Biochemist: The target is a structural protein from Pseudomonadota.

Target sequence: MNKPALALAGLGLVYIIYRGSKMLAVDDVRGMRNKNPMNVVKTNIQWDGKTEGEDPTFETFKTYSYGIRAGAKLLVNYQKLYGINTVQGLINRYAPSHENPTSAYINHVAAAVGVAPDQPIDVQANLYKLVAAIIKFEIGAVPFSAWYIKNSIKELTA

Starting minibinder: SAEEFIKEFKEFIKEVHKEEGSLEDMTKKQQKKLMKMLKSMSPEELKALDKMLDEDPDLLFELAKAVMKIKKEAA

Predicted starting complex, target first:
């Protein structure tokens, strides 16, 4: 029996607060502020959806989808252009940093994909898992639905 | 119906963006209308809104901030 609006009063509101709380928990994280949840570093590349931002190191995008696509495109290009096909190789190229953060990063992504860090993979076949793992590491959460991420990268997985 | 709710909701968002720029800057009248819409949803309307917000995380952010602001000001 469907009790109409009164029986559902407050459930919609509580749900919106619940949904939004996950986003609000990370809304001040650098990658979220820049709409660049993969923290793509600034270069001369004219990314689709790239916009002016105040971050001196990382790109800024008009939407999260453009930022996600840009990071995914880098990973695909690392394999296509340079033959890089291991999680270790991909992360060393994507996020060159201190040994300790890089090792933790590599292990995190490798576990998410289900491979050893030095195991050869097809980047396009594993693109969603790679992207989601990188977002999780960079942001501390994945505040986007699987649909949103997959839709953002769908042209790269073909 | 859920389709009518989503259409009305989108029109409301569009009007607020046009008139105020952001849901965070709504007038008291607009705030009251938003809260009425959110508090009166059927299960089918809520499911449709959930899908819409899955597809538009910027709107989800903006809506959540606006609702939190309204609740804090009402306290």
């Amino acid at each position: 029996m469907n009790k109409p609006a009164l029986a559902l009063a407050g459930l919609g509101l509580v749900y919106i607060i619940y949904r939004g709380s996950k986003m609000l928990a990370v809304d001040d994280v650098r990658g979220m502020r820049n709409k660049n949840p993969m923290n793509v570093v600034k270069t001369n590349i004219q990314w689709d959806g790239k916009t002016e931002g105040e971050d001196p190191t990382f790109e800024t995008f008009k939407t999260y989808s453009y930022g996600i696509r840009a990071g995914a495109k880098l990973l695909v290009n690392y394999q296509k252009l340079y033959g890089i096909n291991t999680v270790q190789g991909l992360i060393n190229r994507y996020a060159p940093s201190h040994e300790n953060p890089t090792s933790a990063y590599i292990n995190h992504v490798a576990a998410a994909v289900g491979v050893a860090p030095d195991q050869p993979i097809d980047v396009q076949a594993n693109l969603y898992k790679l992207v989601a793992a990188i977002i999780k590491f960079e942001i501390g959460a994945v505040p986007f639905s699987a649909w949103y991420i997959k839709n953002s990268i769908k042209e790269l997985t073909a | 119906s859920a389709e009518e709710f989503i259409k009305e909701f989108k029109e409301f968002i569009k009007e607020v963006h046009k008139e105020e720029g952001s849901l965070e800057d709504m007038t008291k009248k607009q705030q009251k209308k938003l809260m009425k819409m959110l508090k009166s949803m059927s299960p089918e309307e809520l499911k449709a809104l959930d899908k819409m917000l899955d597809e538009d995380p910027d709107l989800l952010f903006e809506l959540a901030k606006a609702v939190m602001k309204i609740k804090k000001e009402a306290a």

All structures and binding effects here are computed predictions, not experimental findings.

The first candidate is p.Glu55Gln, in binder helix 3, where glutamate rests against target Trp147. How well does it bind?

Structural biologist: Probably about as well as the starting design, which remains our reference. Glutamine keeps that contact, so the charge seems dispensable.

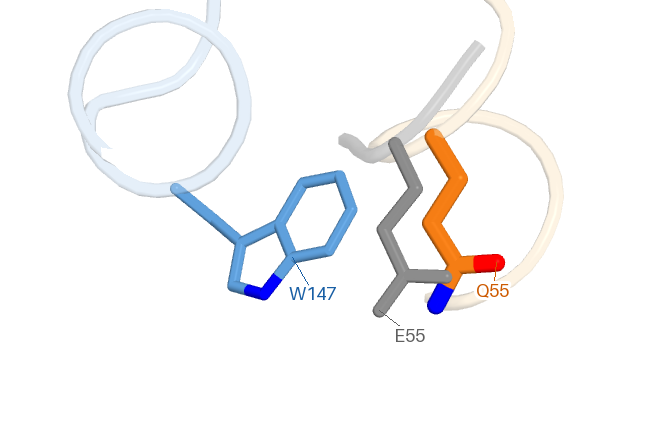
Binder p.Glu55Gln beside target Trp147, with the old side chain gray, the new one orange and the target blue. Throughout, dashed lines are the polar contacts of just the one model drawn; the description keeps to bonds found in a majority of the models.

Biochemist: Pro57, in binder helix 4, touches target Tyr64, Phe144 and Tyr148. Does p.Pro57Ile damage binding?

Structural biologist: No, predicted binding is stable, and the reference stays. Isoleucine trades target Tyr64 for Met23, perhaps an even exchange of nonpolar contacts.

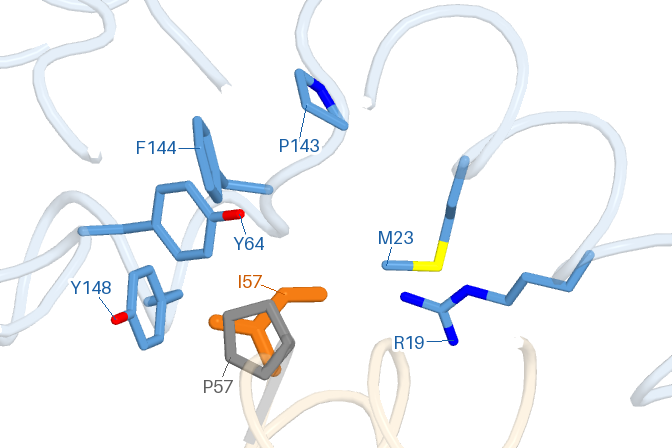
Binder p.Pro57Ile with target Met23, Tyr64, Phe144 and Tyr148.

Biochemist: In helix 3, binder Leu53 grazes target Ile16 and Arg19, while Glu55 meets target Trp147. Does p.Leu53Ile with p.Glu55Met bind more tightly than the reference?

Structural biologist: Yes, it is predicted to, and it becomes the reference. Ile53 settles against target Tyr15, and Met55 keeps the tryptophan contact. Isoleucine's branching may fit better, but this candidate cannot separate the mutations.

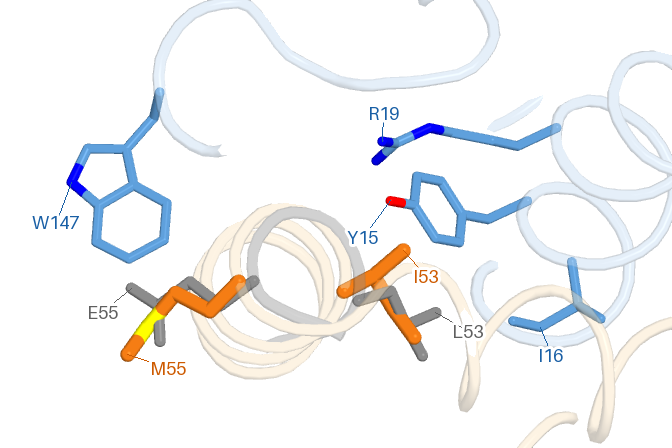
Binder p.Leu53Ile and p.Glu55Met with target Tyr15, Ile16, Arg19 and Trp147.

Biochemist: Binder loop residue Ser42 brushes target Leu11, and Phe61 in helix 4 covers target Met23, Leu24 and Asp27. With p.Ser42Phe and p.Phe61Met, does binding drop?

Structural biologist: Yes, predicted binding drops sharply, and no reliable bound arrangement emerges. Losing the broad ring or crowding the loop could be responsible.

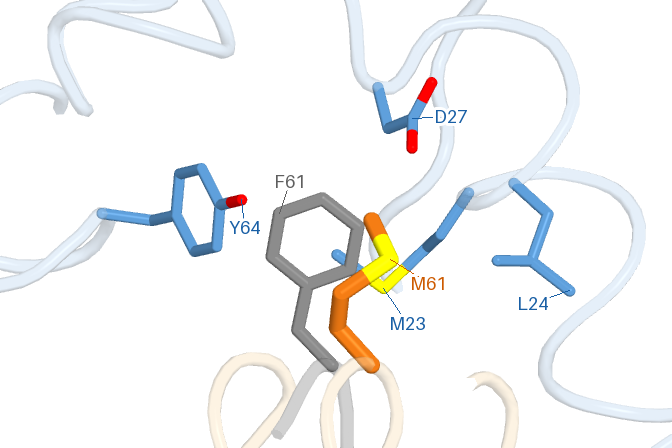
Binder p.Phe61Met with target Met23, Leu24 and Asp27.

Biochemist: Binder Asp54, in helix 3, forms a salt bridge with target Arg19 and a backbone hydrogen bond with Ser145. Binder Leu63, in helix 4, touches target Ile16. What would you anticipate from p.Asp54Gly with p.Leu63Gly?

Structural biologist: A large predicted decline, with the binder's placement uncertain. Glycine removes both side chains and may loosen both helices.

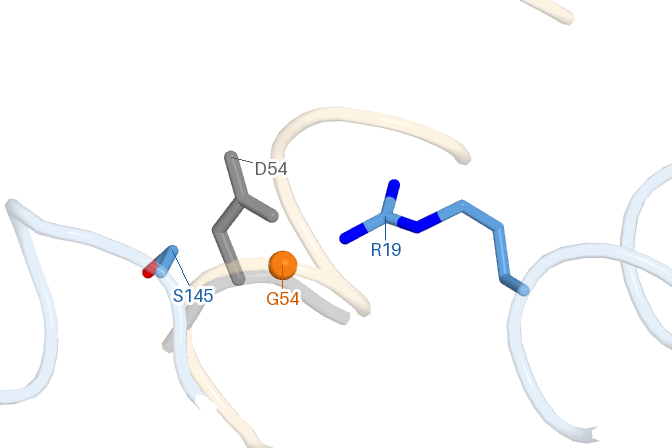
Binder p.Asp54Gly with target Arg19 and Ser145.

Biochemist: True or false: p.Leu63Gln alone, replacing that leucine against target Ile16, changes binding very little.

Structural biologist: False; modelled binding deteriorates greatly, leaving no convincing complex. A polar amide probably suits that hydrophobic contact poorly.

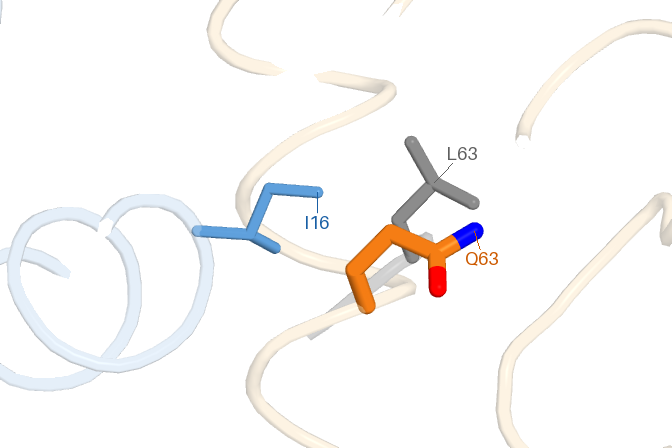
Binder p.Leu63Gln with target Ile16.

Biochemist: Binder Asp50, in helix 3, lies against target Tyr15, hydrogen-bonds to it and forms a salt bridge with Arg19. After p.Asp50Lys, how well does the candidate bind?

Structural biologist: Probably better than before, so it becomes the reference. Lysine loses both polar links but still lies against Tyr15, which now hydrogen-bonds to binder Asp54. That rearrangement may help, though the contacts don't fully explain the gain.

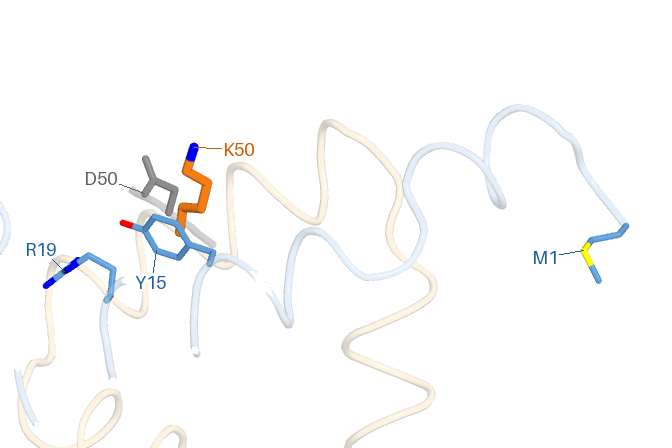
Binder p.Asp50Lys with target Tyr15 and Arg19.

Biochemist: Binder Ala64, in helix 4, sits against target Gly20 and Leu24. Does p.Ala64Leu damage binding?

Structural biologist: It does; predicted binding suffers. Leucine also reaches target Ile17, but contacts elsewhere with target Gly10, Gly12 and Leu13 disappear. Its branched shape may nudge the binder out of position.

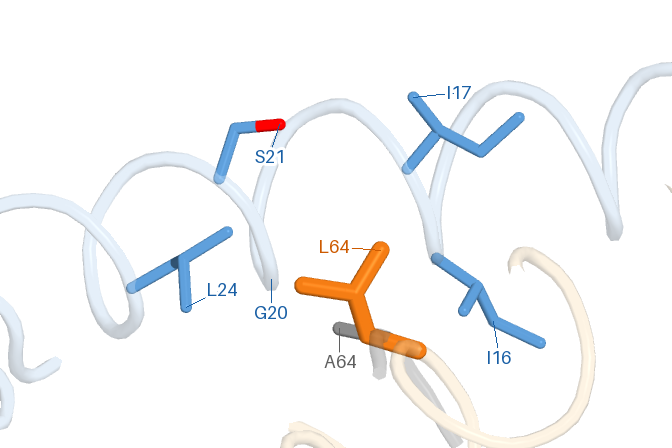
Binder p.Ala64Leu with target Ile17, Gly20 and Leu24.

Biochemist: In helix 4, binder Asp58 forms a salt bridge with target Lys35, and Ala64 meets target Gly20 and Leu24. Does p.Asp58Trp with p.Ala64Asp bind more tightly?

Structural biologist: No; computed binding is far weaker, with no dependable placement. Breaking the salt bridge and putting charge against a nonpolar patch are both plausible causes.

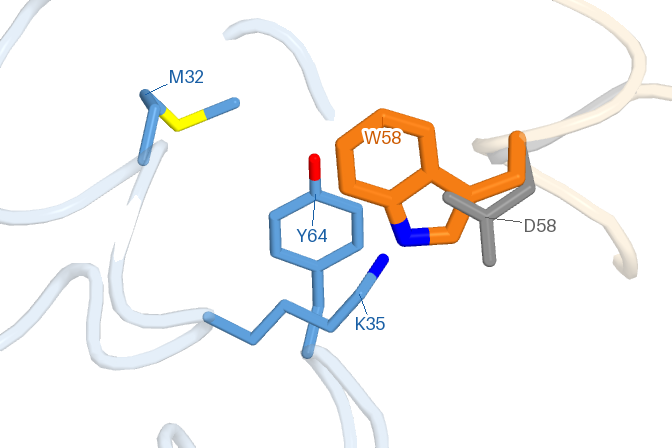
Binder p.Asp58Trp, overlaid on the earlier design's pose, with target Met32, Lys35 and Tyr64.

Biochemist: Binder loop residue Met41 touches target Gly12. Does binding drop with p.Met41Ile?

Structural biologist: Yes, it is predicted to drop, so methionine stays. Isoleucine adds target Leu11, while binder Leu38 gains contact with target Gly12 and binder Leu49 loses it. These shifts offer no clear explanation.

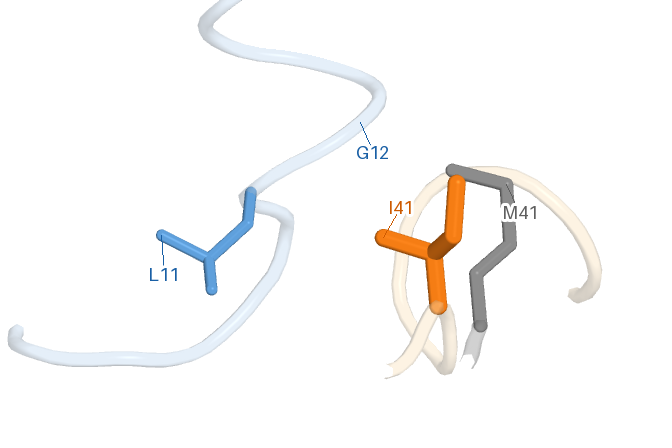
Binder p.Met41Ile with target Leu11 and Gly12.

Biochemist: Binder Leu46, in helix 3, contacts target Leu11, and Ala64 still faces target Gly20 and Leu24. What do you expect from p.Leu46Ser with p.Ala64Phe?

Structural biologist: A large predicted improvement, making this the reference. Ser46 keeps the Leu11 contact and hydrogen-bonds to the backbone of target Gly12. Phe64 spans target Ile17, Gly20, Ser21 and Leu24. Having no side chain, glycine plausibly leaves room for a flat ring, though either mutation could contribute.

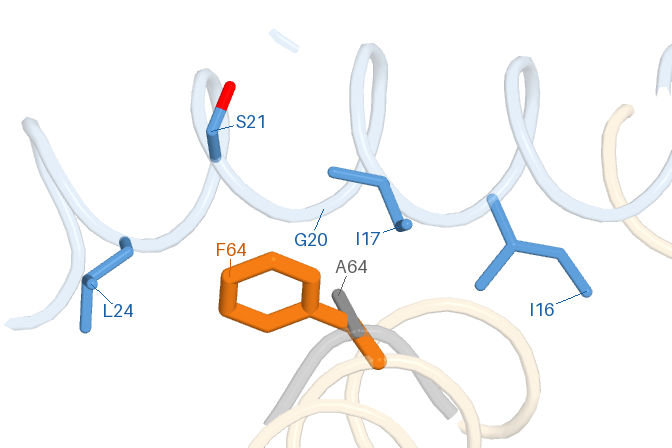
Binder p.Ala64Phe with target Ile17, Gly20, Ser21 and Leu24.

Biochemist: True or false: p.Phe64Asp, replacing that ring over target Gly20, makes little difference.

Structural biologist: False; predicted binding deteriorates severely, and the binder finds no trustworthy position. Burying a carboxylate on this largely nonpolar surface is probably costly.

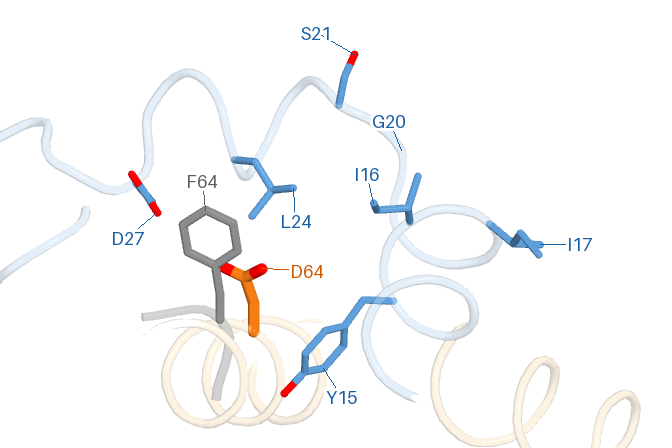
Binder p.Phe64Asp with target Ile17, Gly20, Ser21 and Leu24.

Biochemist: Binder Lys71, in helix 4, only skims target Ile17. How well does p.Lys71Glu bind?

Structural biologist: Probably about as well as the reference, which is retained. Glutamate makes no lasting target contact, suggesting that charge matters little at this edge.

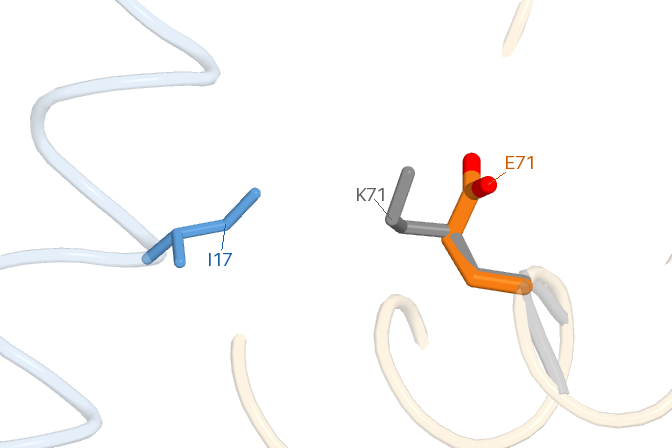
Binder p.Lys71Glu with target Ile17.

Biochemist: Binder Phe64 covers target Ile17, Gly20, Ser21 and Leu24. Does p.Phe64Met damage binding?

Structural biologist: It does; modelled binding suffers badly. Methionine touches the same residues plus Ile16, but binder Ser46 loses its hold on target Leu11 and Gly12. Given leucine's result too, I infer that the ring's shape matters more than hydrophobicity alone.

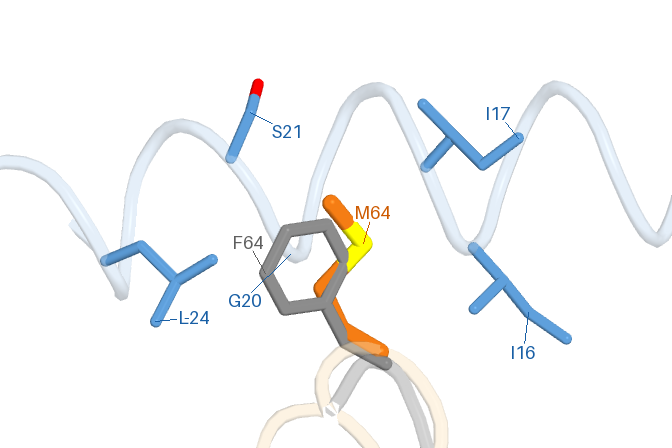
Binder p.Phe64Met with target Ile16, Ile17, Gly20, Ser21 and Leu24.

Biochemist: Binder Lys50 rests on target Tyr15, and loop residue Asp56 scarcely reaches target Tyr148. Does p.Lys50Asp with p.Asp56His bind more tightly?

Structural biologist: No; binding is expected to be much weaker. Asp50 keeps Tyr15 and regains the salt bridge to target Arg19, while His56 has no persistent target partner. This fits the earlier preference for lysine, although histidine may share the blame.

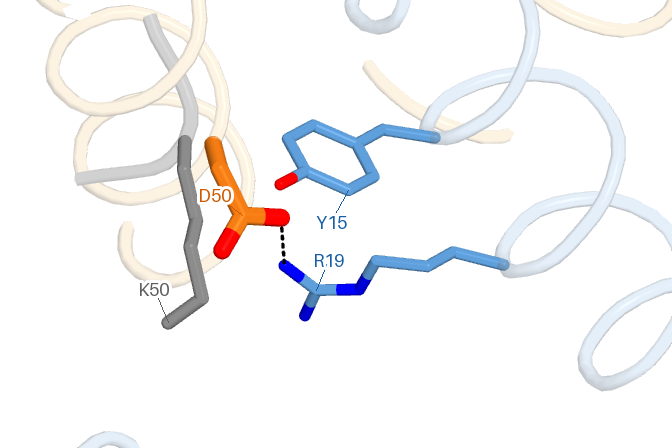
Binder p.Lys50Asp with target Tyr15 and Arg19.

Biochemist: Ser1, at the binder's tip, has no regular target contact, while binder Met55 touches target Trp147 and Asn151. Does binding drop with p.Ser1Met and p.Met55Gln?

Structural biologist: No, it holds steady in the prediction, and the reference stands. Met1 stays unengaged, and Gln55 keeps only Trp147. Such tolerance hints that binder Ile53 mattered more than Met55 in their joint gain.

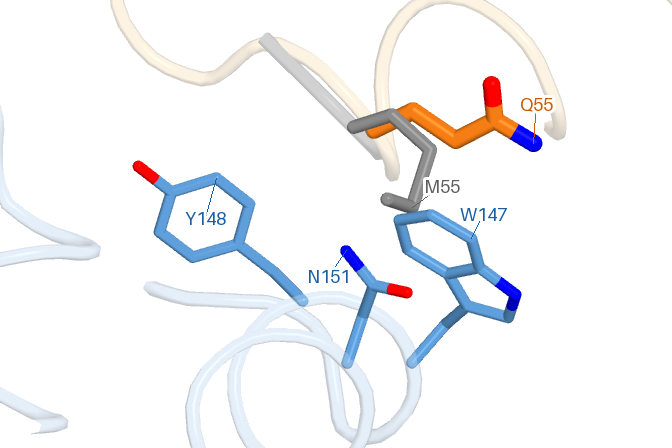
Binder p.Met55Gln with target Trp147, Tyr148 and Asn151.

Biochemist: Binder Ile53 nestles against target Tyr15 and Ile16, and Asp56 grazes target Tyr148. What would you anticipate from p.Ile53Phe with p.Asp56Asn?

Structural biologist: A steep predicted decline. Phe53 loses Tyr15, Asn56 has no stable target contact, and binder Met35, Leu38 and Leu49 lose contacts around target Gly12 and Leu13. The larger ring may pry the surfaces apart, but both candidates that replace Asp56 fare badly, so that loss could matter too.

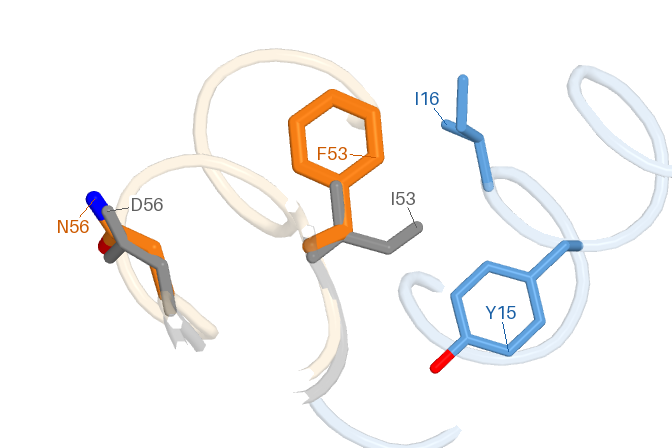
Binder p.Ile53Phe and p.Asp56Asn with target Tyr15 and Ile16.

Biochemist: Which design is best overall?

Structural biologist: The one carrying p.Leu46Ser, p.Asp50Lys, p.Leu53Ile, p.Glu55Met and p.Ala64Phe. It is predicted to bind far better than the start, with a confidently modelled interface.

Final sequence: SAEEFIKEFKEFIKEVHKEEGSLEDMTKKQQKKLMKMLKSMSPEESKALKKMIDMDPDLLFELFKAVMKIKKEAA

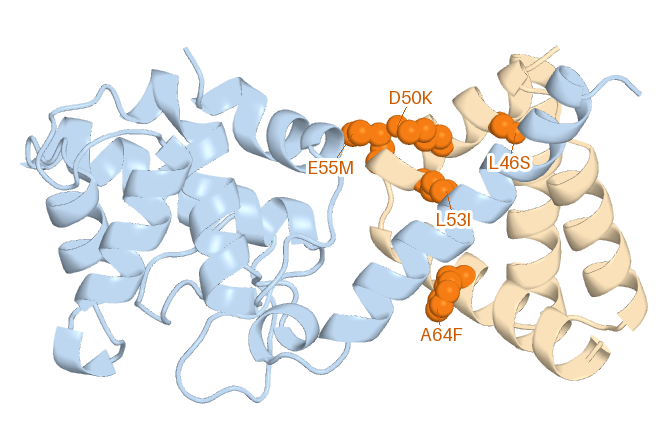
The whole final complex, with the target pale blue, the binder pale orange and side chains that differ from the start as orange spheres.

Biochemist: What does this target want from a binder?

Structural biologist: The predictions favor closely fitted nonpolar side chains along the target helix from Leu11 to Leu24. On the binder, that means an aromatic ring at 64 over target Gly20, leucine at 63 against target Ile16, and methionine rather than isoleucine at 41. Binder Ile53, Phe61 and the small, hydrogen-bonding Ser46 also look useful, though their evidence comes from paired mutations.

Among charged residues, they favor lysine over aspartate at binder position 50, beside target Tyr15. Binder Asp54 and Asp58 seem worth keeping for their salt bridges to target Arg19 and Lys35, again on paired evidence. Binder positions 55, 57 and 71 tolerate the substitutions tried.

The predictions argue against glutamine at 63 and aspartate, leucine or methionine at 64, and less certainly against glycine in the contacting helices, a bulky ring at 53 or replacing Asp56. An added contact does not ensure better predicted binding, especially when contacts elsewhere are lost.